The target was a metalloregulator ArsR/SmtB family transcription factor from Cobetia.

Target sequence: MTPLQVFKCLAEDTRLTVVQLLAQMEELCVCEFIWLLEQRAMPISQPKVSRHLAQLRDAGLLTSQRRGQWVHYRLAPDLPAWCHQILATLCQANAREVSRWVAWLETMPNRPVRCC

Starting nanobody sequence: QVQLVESGGGLVQAGGSLRLSCAASGSSLNFLPKGWYRQAPGKERELVAAINIADSAKYADSVKGRFTISRDNAKNTVYLQMNSLKPEDTAVYYCNFGLGFFLSSSGDGFAYWGKGTPVTVSS

Predicted starting complex, target first:
Amino acid sequence: MTPLQVFKCLAEDTRLTVVQLLAQMEELCVCEFIWLLEQRAMPISQPKVSRHLAQLRDAGLLTSQRRGQWVHYRLAPDLPAWCHQILATLCQANAREVSRWVAWLETMPNRPVRCC
Amino acid sequence: QVQLVESGGGLVQAGGSLRLSCAASGSSLNFLPKGWYRQAPGKERELVAAINIADSAKYADSVKGRFTISRDNAKNTVYLQMNSLKPEDTAVYYCNFGLGFFLSSSGDGFAYWGKGTPVTVSS
């Protein structure tokens, strides 16, 4: 993957939110992303979130694993060092918001059960 | 160049306590998730504890209630308070700073690793 491909992929609010959350969390499902975006007053349909997640995966930023009927996403384990540094700097620049988003997810009702 | 230096390991009697420290040098890594892994001889490396930007912590089941992870961003340092130590806790302990370190219990994602500090718990 090239830097231009990565920056083009991250030039969207939903995709940018997704990578910042996954930089702090082990893995997340579509319903967790939808729930968080609703808390942020940015409601989004499941097909639109799934399309964003597919774009991130196809760019090599995420991997996915199906567990039963649900797909779980995480940052790709083979990300180059420069990608790691970009994501780390992004989280540092947006630390207040990212910390708030992570804290909100910890309060999600039926979190593992709803996604799986 | 980033270097992680662990300290606080050593020999301790069962039921005792140790506090591990890990300081990062060379750059600020305050907003990376941080964690502690351990590896006993002949065993796979395993996650012990991890902490993220929101101070949300995760622990291995075998250490819950006995170990506490914490961080000090001003010192770019992560700590592991280990209480009620058991012989089964004997291992080399490694600190880790890296994005998505919750993705794998083996820590196979990109991360900065310390060289390890040995902990021995005698019965």

All structures and binding outcomes described here were computed, and none was measured.

The first design combined Asn52Asp in the binder's CDR2 with Gly100Thr and Gly109Asn in CDR3 (numbered sequentially along the chain). Asn52 had hydrogen-bonded to the backbone of target Gln24, Gly100 had made a backbone-to-backbone hydrogen bond with target Ala23, and Gly109 had no steady contact. The predicted effect was strongly negative. No reliable pose emerged, possibly because two neighbouring hydrogen bonds were disturbed at once.

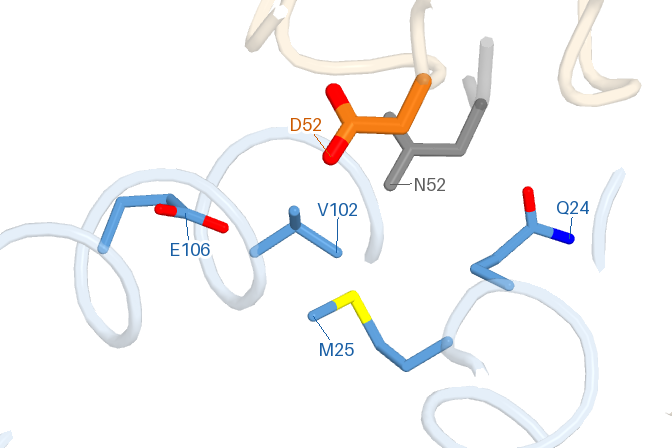
Asn52Asp near target Gln24, Met25, Val102 and Glu106, with the old side chain gray, the new one orange and target residues blue. In every panel, a dashed line is a polar contact in that particular model; the text counts only contacts that most of the models share.

The second design made Asn52Asp alone, replacing the amide that lay against target Gln24. Again the predicted effect was strongly negative, and the binder could not be placed with confidence. Aspartate is nearly the same shape, but its charged side chain cannot donate a hydrogen bond, so it probably suited the target backbone poorly.

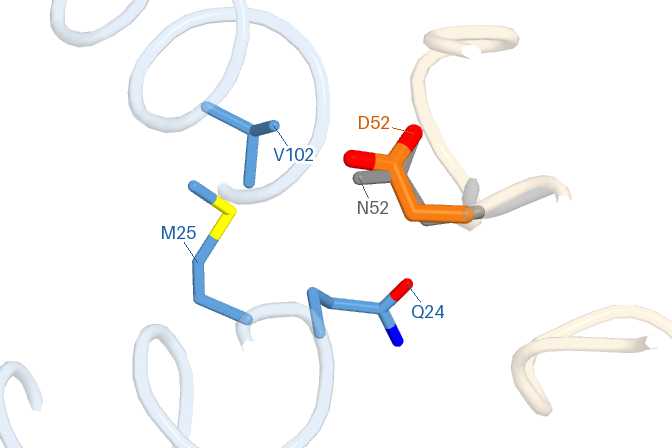
Asn52Asp laid onto the baseline pose, beside target Gln24, Met25 and Val102.

Next came Ile53Phe and Phe110Tyr. Ile53 had bonded through its backbone to target Gln24 and packed against that residue and the helical Ala95, Val98 and Ser99, while Phe110 had rested on target His84. The pair had a strongly negative predicted effect, leaving no dependable pose. A ring may have been too bulky at position 53, though the added hydroxyl at 110 could also have contributed.

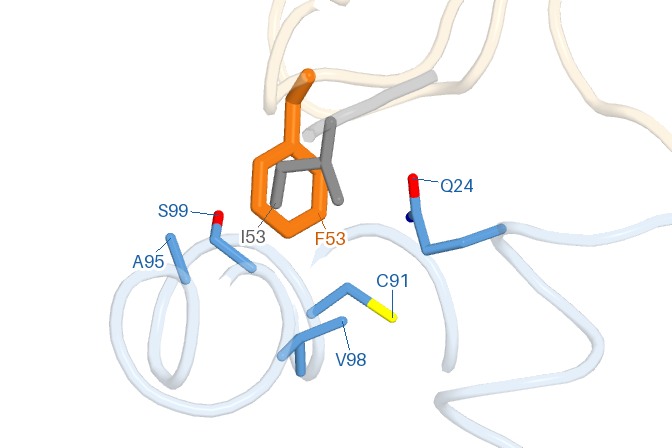
Ile53Phe among target Gln24, Ala95, Val98 and Ser99.

Pro33Ala and Leu99Phe altered a CDR1 proline that lay on target Gln24 and a CDR3 leucine nestled among target Ala23, His84, Leu87 and Ala88. The predicted effect was negative. The pose became uncertain, so lost packing at 33 and crowding at 99 both remained plausible causes.

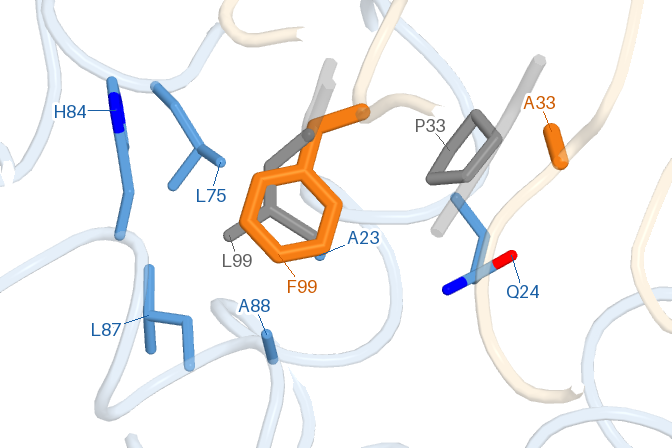
Leu99Phe and Pro33Ala with target Ala23, Gln24, His84, Leu87 and Ala88.

The fifth design carried Asn52Trp, Phe102Asn and Phe110Ile. Asn52 had engaged target Gln24 and Phe110 target His84, whereas Phe102 had no consistent partner. Together they had a negative predicted effect and gave no trustworthy complex. Exchanging the small amide at 52 for an indole was a likely cause, but was not tested separately.

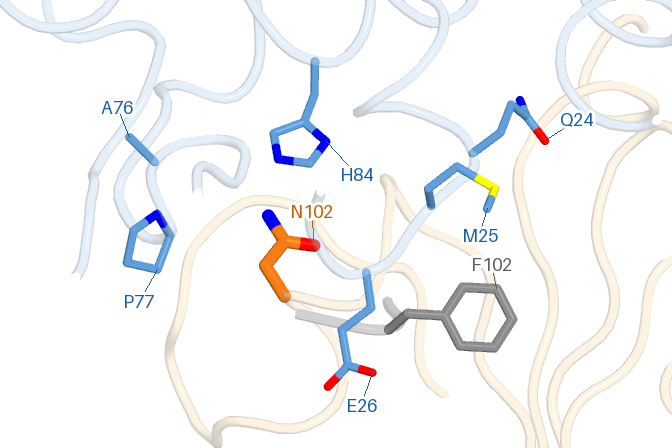
Phe102Asn laid onto the baseline pose, with target Met25, Glu26, Ala76 and Pro77.

Still on the starting sequence, the sixth design introduced Pro33Val, Phe101Ile and Ala111Gly. Of the old residues, only Pro33 had touched the target steadily, at Gln24. The predicted effect was positive, and this design became the baseline. Val33 kept the packing on Gln24, Ile101 reached Leu75 on a target strand, and Gly111 made no lasting contact. The new aliphatic contact may have helped, although the gain belonged to all three substitutions as a set.

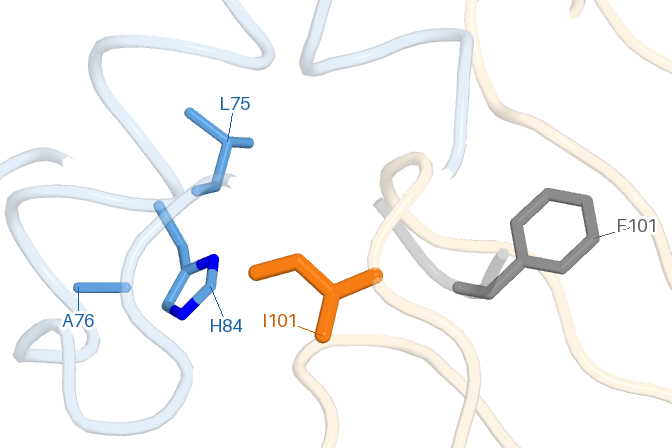
Phe101Ile beside target Leu75, Ala76 and His84.

Asn52Leu was then tried alone in this baseline, where Asn52 only grazed target Gln24 and Val102. Its predicted effect was strongly negative, with no reliable placement of the binder. Leucine is similar in size but nonpolar, which suggested that the amide mattered even when its contact looked slight.

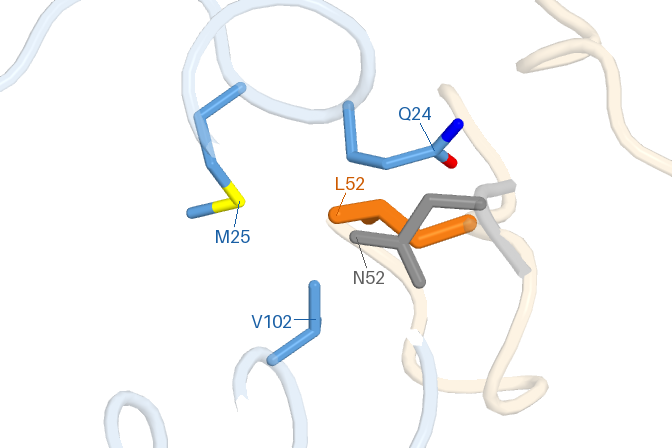
Asn52Leu near target Gln24, Met25 and Val102.

The eighth design joined Phe31Ile, Asn52Val and Asp108Gly. Phe31 in CDR1 had bonded through its backbone to target Gln24 and lain across the helical Ala88, Cys91 and Gln92. Asn52 had brushed target Gln24 and Val102, and Asp108 target Pro77. The predicted effect proved strongly negative. No convincing pose remained, and losing either the ring at 31 or the amide at 52 could have been responsible.

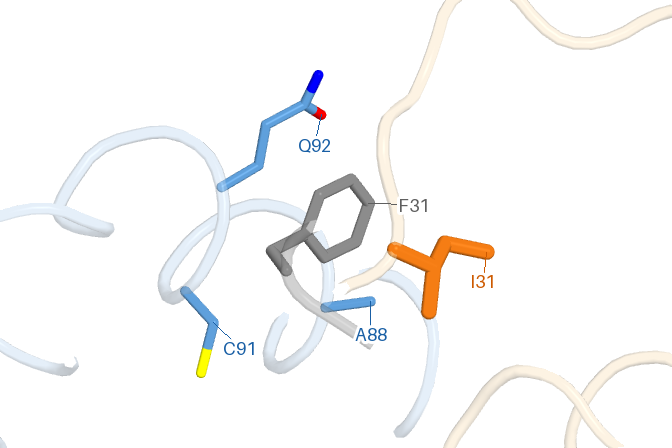
Phe31Ile laid onto the baseline pose, against target Ala88, Cys91 and Gln92.

Leu32Pro, Asn52Leu and Ile101Arg followed. Leu32 had made glancing contact with target Ala88, as Asn52 had with Gln24 and Val102, and Ile101 had leaned on target Leu75. Here the predicted effect was negative. Arg101 hydrogen-bonded to target Thr63 and the Leu75 backbone and packed against Pro77 and Arg74, bringing two positive charges close. Pro32 met target Ala88 and Cys91, binder Leu29 settled on the same helix, and Leu52 skimmed target Gln24. Binder Phe31, however, lost its bond to Gln24 and its packing on Cys91 and Gln92. Those losses, the missing amide and charge repulsion may have outweighed the new contacts.

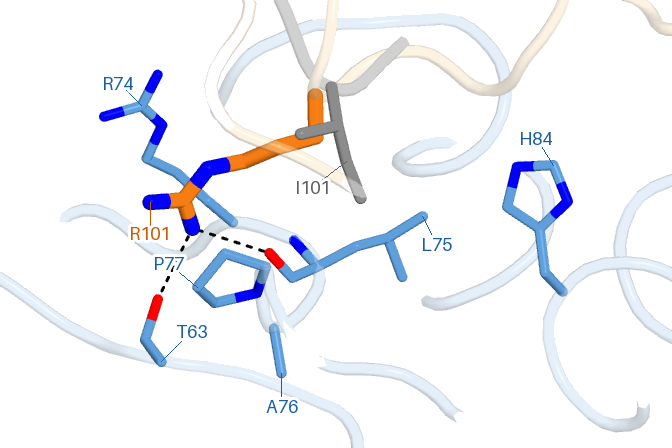
Ile101Arg with target Thr63, Arg74, Leu75 and Pro77.

The tenth design made Phe31Lys, Ile53Leu and Phe102Tyr. Phe31 and Ile53 had each linked target Gln24 to nearby helical surface, and Phe102 in this baseline lay against target Glu26. A strongly negative predicted effect resulted, without a credible pose. A charge at 31 or altered branching at 53 may have spoiled the fit to that largely nonpolar surface.

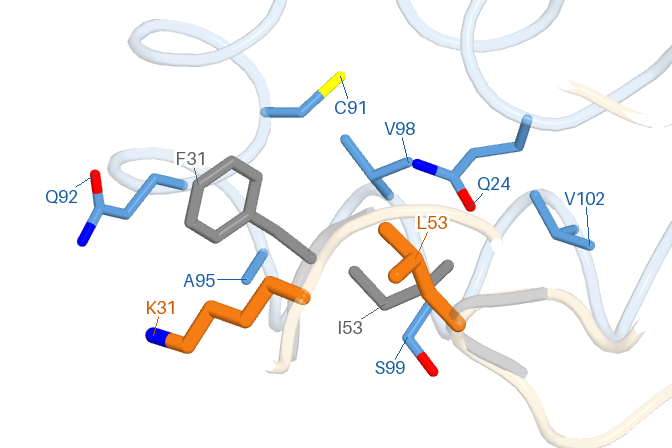
Phe31Lys and Ile53Leu laid onto the baseline pose, with target Gln24, Cys91, Gln92, Ala95 and Val98.

Val33Tyr, Ile53Ser and Gly100Met changed two residues that packed against target Gln24 and the glycine bonded to target Ala23. Their predicted effect was strongly negative, and the binding geometry was left unresolved. Added bulk at 33 and 100 may have crowded this helix end, while serine offered little to replace isoleucine's hydrophobic packing.

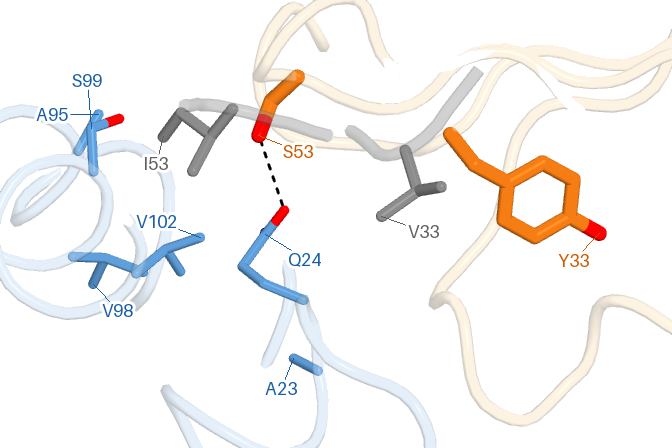
Ile53Ser and Val33Tyr around target Ala23, Gln24, Ala95, Val98 and Ser99.

The twelfth design made the single substitution Phe102Pro, removing the ring that rested on target Glu26. The predicted effect was positive, making this the baseline. Pro102 had no steady target contact, but binder Ile101 now packed against target Met25 and Glu26, and binder Leu103 against target Arg74. Asn52 also regained its hydrogen bond to the target's Gln24 backbone. Proline restricts the backbone, so it probably helped by repositioning its CDR3 neighbours.

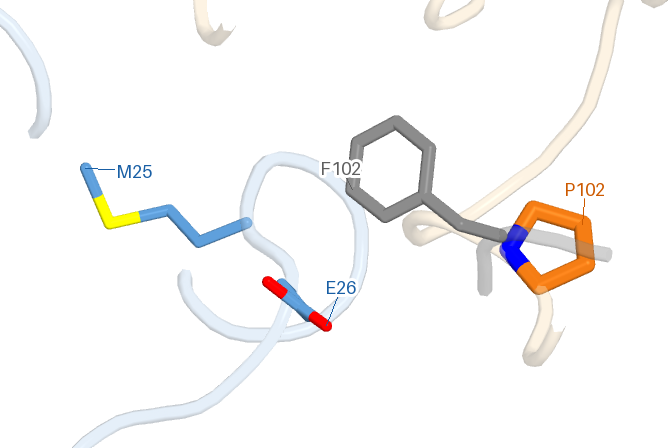
Phe102Pro beside target Met25 and Glu26.

On that background came Phe31Leu, Asn52Ser and Gly100Leu. All three old residues had made hydrogen bonds, the first two to target Gln24 and the glycine to target Ala23. The combination was strongly negative in its predicted effect and yielded no secure pose. Serine may have been too short to replace the amide, and leucine may have fitted neither the ring's surface nor the glycine's close approach.

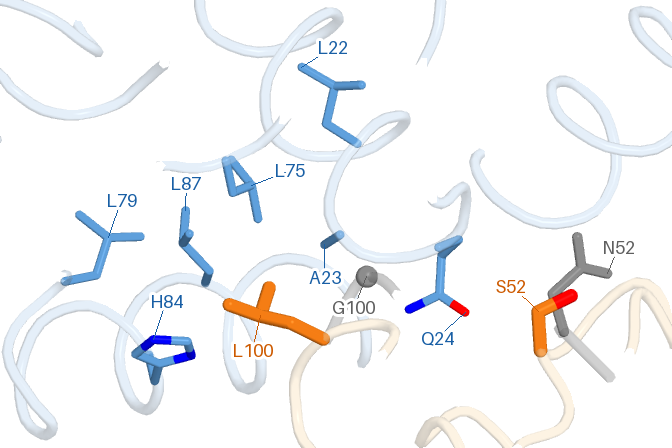
Gly100Leu and Asn52Ser with target Ala23, Gln24, Leu75 and His84.

Val33Thr exchanged one methyl group for a hydroxyl in a side chain that packed against target Gln24. The predicted effect was strongly negative, and the binder lost its well-defined position. Because the two residues are nearly the same shape, polarity was the likely problem: the hydroxyl may have been buried without a partner where proline and valine had both been accommodated.

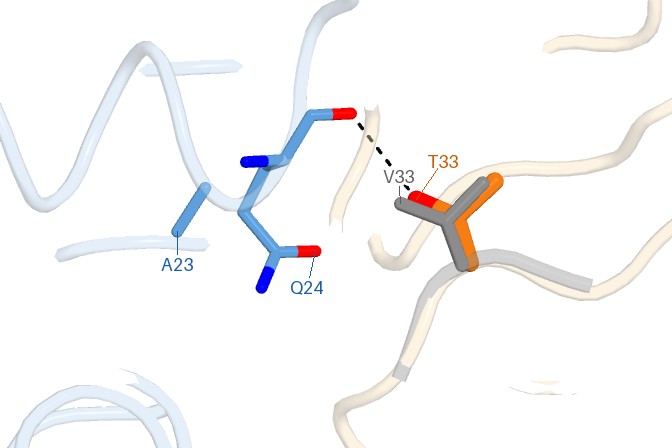
Val33Thr next to target Ala23 and Gln24.

The fifteenth design combined Phe31Leu, Leu99Pro and Ile101Lys. Between them, Phe31 and Leu99 had covered the target's helical face from His84 to Gln92, while Ile101 lay on target Met25 and Glu26. The predicted effect was strongly negative. With no reliable pose, there was no evidence that the lysine paired with Glu26. Reduced hydrophobic packing, or a proline distorting the backbone beside binder Gly100, could have accounted for the result.

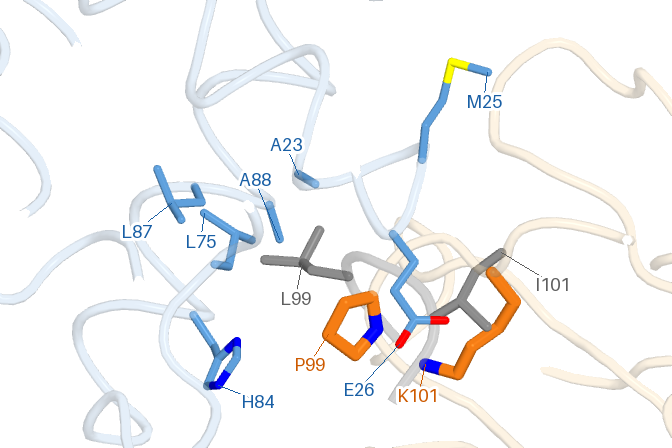
Leu99Pro and Ile101Lys with target Ala23, Met25, Glu26, His84 and Leu87.

Pro102Phe and Leu103Pro moved the proline one place along CDR3 and restored the ring. Pro102 had lacked a steady partner, and Leu103 had packed against target Arg74. This had a positive predicted effect and was carried forward as the baseline. Phe102 now lay on target Leu75, Ala76 and Pro77, Pro103 only brushed target Glu26 and Arg74, and Ile101 made a backbone-to-backbone hydrogen bond with target Met25. The design differed from the sixth only by Leu103Pro, which suggested that this proline steered the ring away from Glu26 toward a more hydrophobic patch.

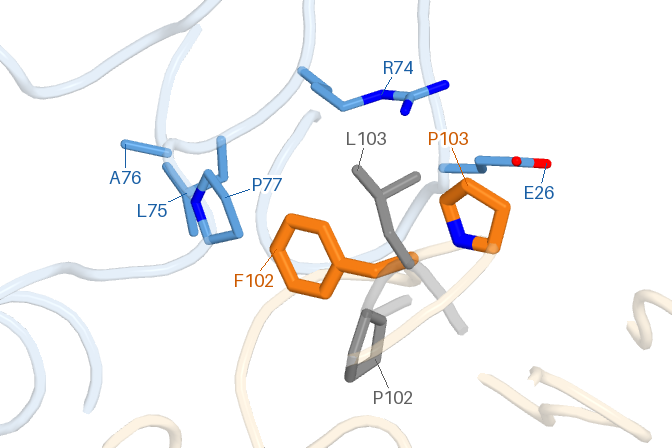
Pro102Phe and Leu103Pro with target Glu26, Arg74, Leu75, Ala76 and Pro77.

Ser28Asn in CDR1 and Ala57Thr in CDR2 replaced two residues with no persistent target contact. The predicted effect was essentially neutral, and the baseline was kept. Asn28 just reached target Gln92 and Thr57 found no partner, consistent with both lying outside the core of the interface.

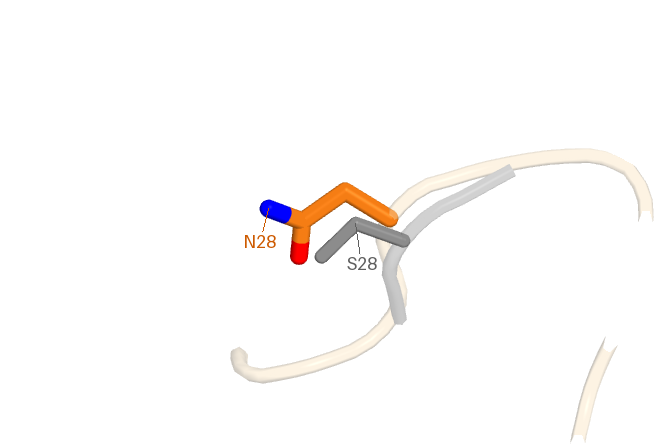
Ser28Asn, with no target residue close enough to be drawn.

Another design brought together Lys58Leu, Gly98Gln and Leu99Thr. Lys58 had formed a salt bridge with target Glu26, Gly98 had lightly touched target Ala23 and His84, and Leu99 had packed against those two residues, Leu87 and Ala88. The predicted effect was strongly negative. Leu58 scarcely reached Glu26, Gln98 made no steady contact, and Thr99 traded the leucine's packing for a hydrogen bond to His84. Binder Phe110 gained target Ala81, while Phe102 lost target Ala76. The new contacts probably could not repay the loss of both the salt bridge and the hydrophobic packing.

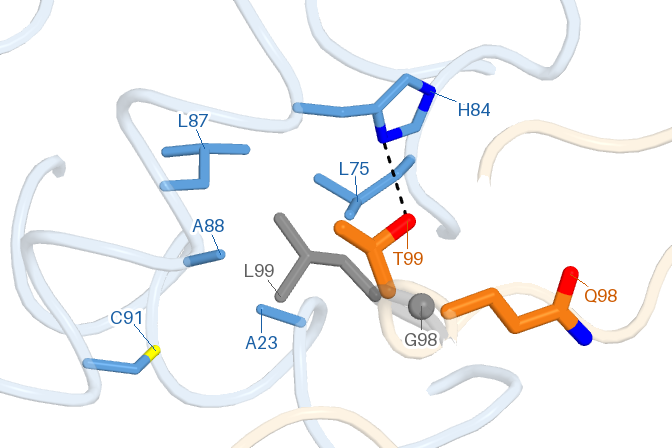
Leu99Thr and Gly98Gln near target Ala23, His84, Leu87 and Ala88.

The best design overall was the sixteenth, which carried Pro33Val, Phe101Ile, Leu103Pro and Ala111Gly. Relative to the start, their combined predicted effect was strongly positive, and the interface was modelled with confidence.

Final nanobody sequence: QVQLVESGGGLVQAGGSLRLSCAASGSSLNFLVKGWYRQAPGKERELVAAINIADSAKYADSVKGRFTISRDNAKNTVYLQMNSLKPEDTAVYYCNFGLGIFPSSSGDGFGYWGKGTPVTVSS

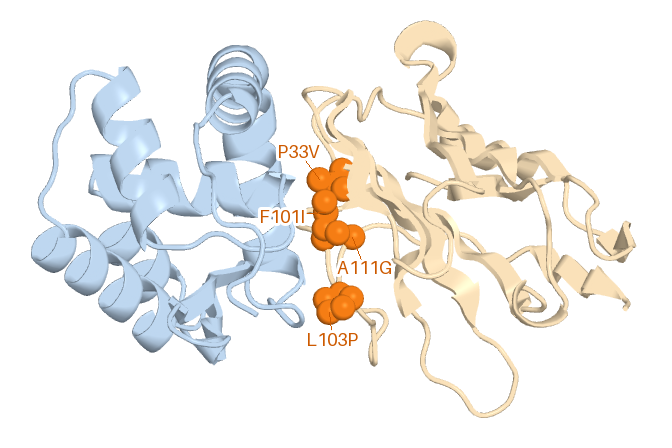
The whole final complex, with the target pale blue, the binder pale orange and side chains that differ from the start as orange spheres.

The predictions favored a binder that gripped target Ala23 to Glu26, where a helix runs into a loop. The backbones of binder Phe31 and Ile53 bonded to Gln24, that of Gly100 to Ala23 and that of Ile101 to Met25. The clearest side-chain preferences, from single substitutions, were for asparagine at binder position 52 and a small nonpolar residue at 33. Binder Lys58 supplied a positive charge for target Glu26, and Ser56, which was never varied, a hydrogen bond to target Glu106.

Around this centre, the predictions favored hydrophobic cover for the target's helical surface: an aromatic ring at binder position 31, isoleucine at 53, leucine at 99 and phenylalanine at 110, although these were varied only in combinations. In CDR3 they favored isoleucine at 101 and a proline at 103, with Phe102 lying on target Leu75 to Pro77. They disfavored aspartate or leucine at 52 and threonine at 33. With less certainty, they also argued against adding a side chain at 100, placing a positive charge at 31 or 101, and giving up the packing at 99 or the salt bridge at 58.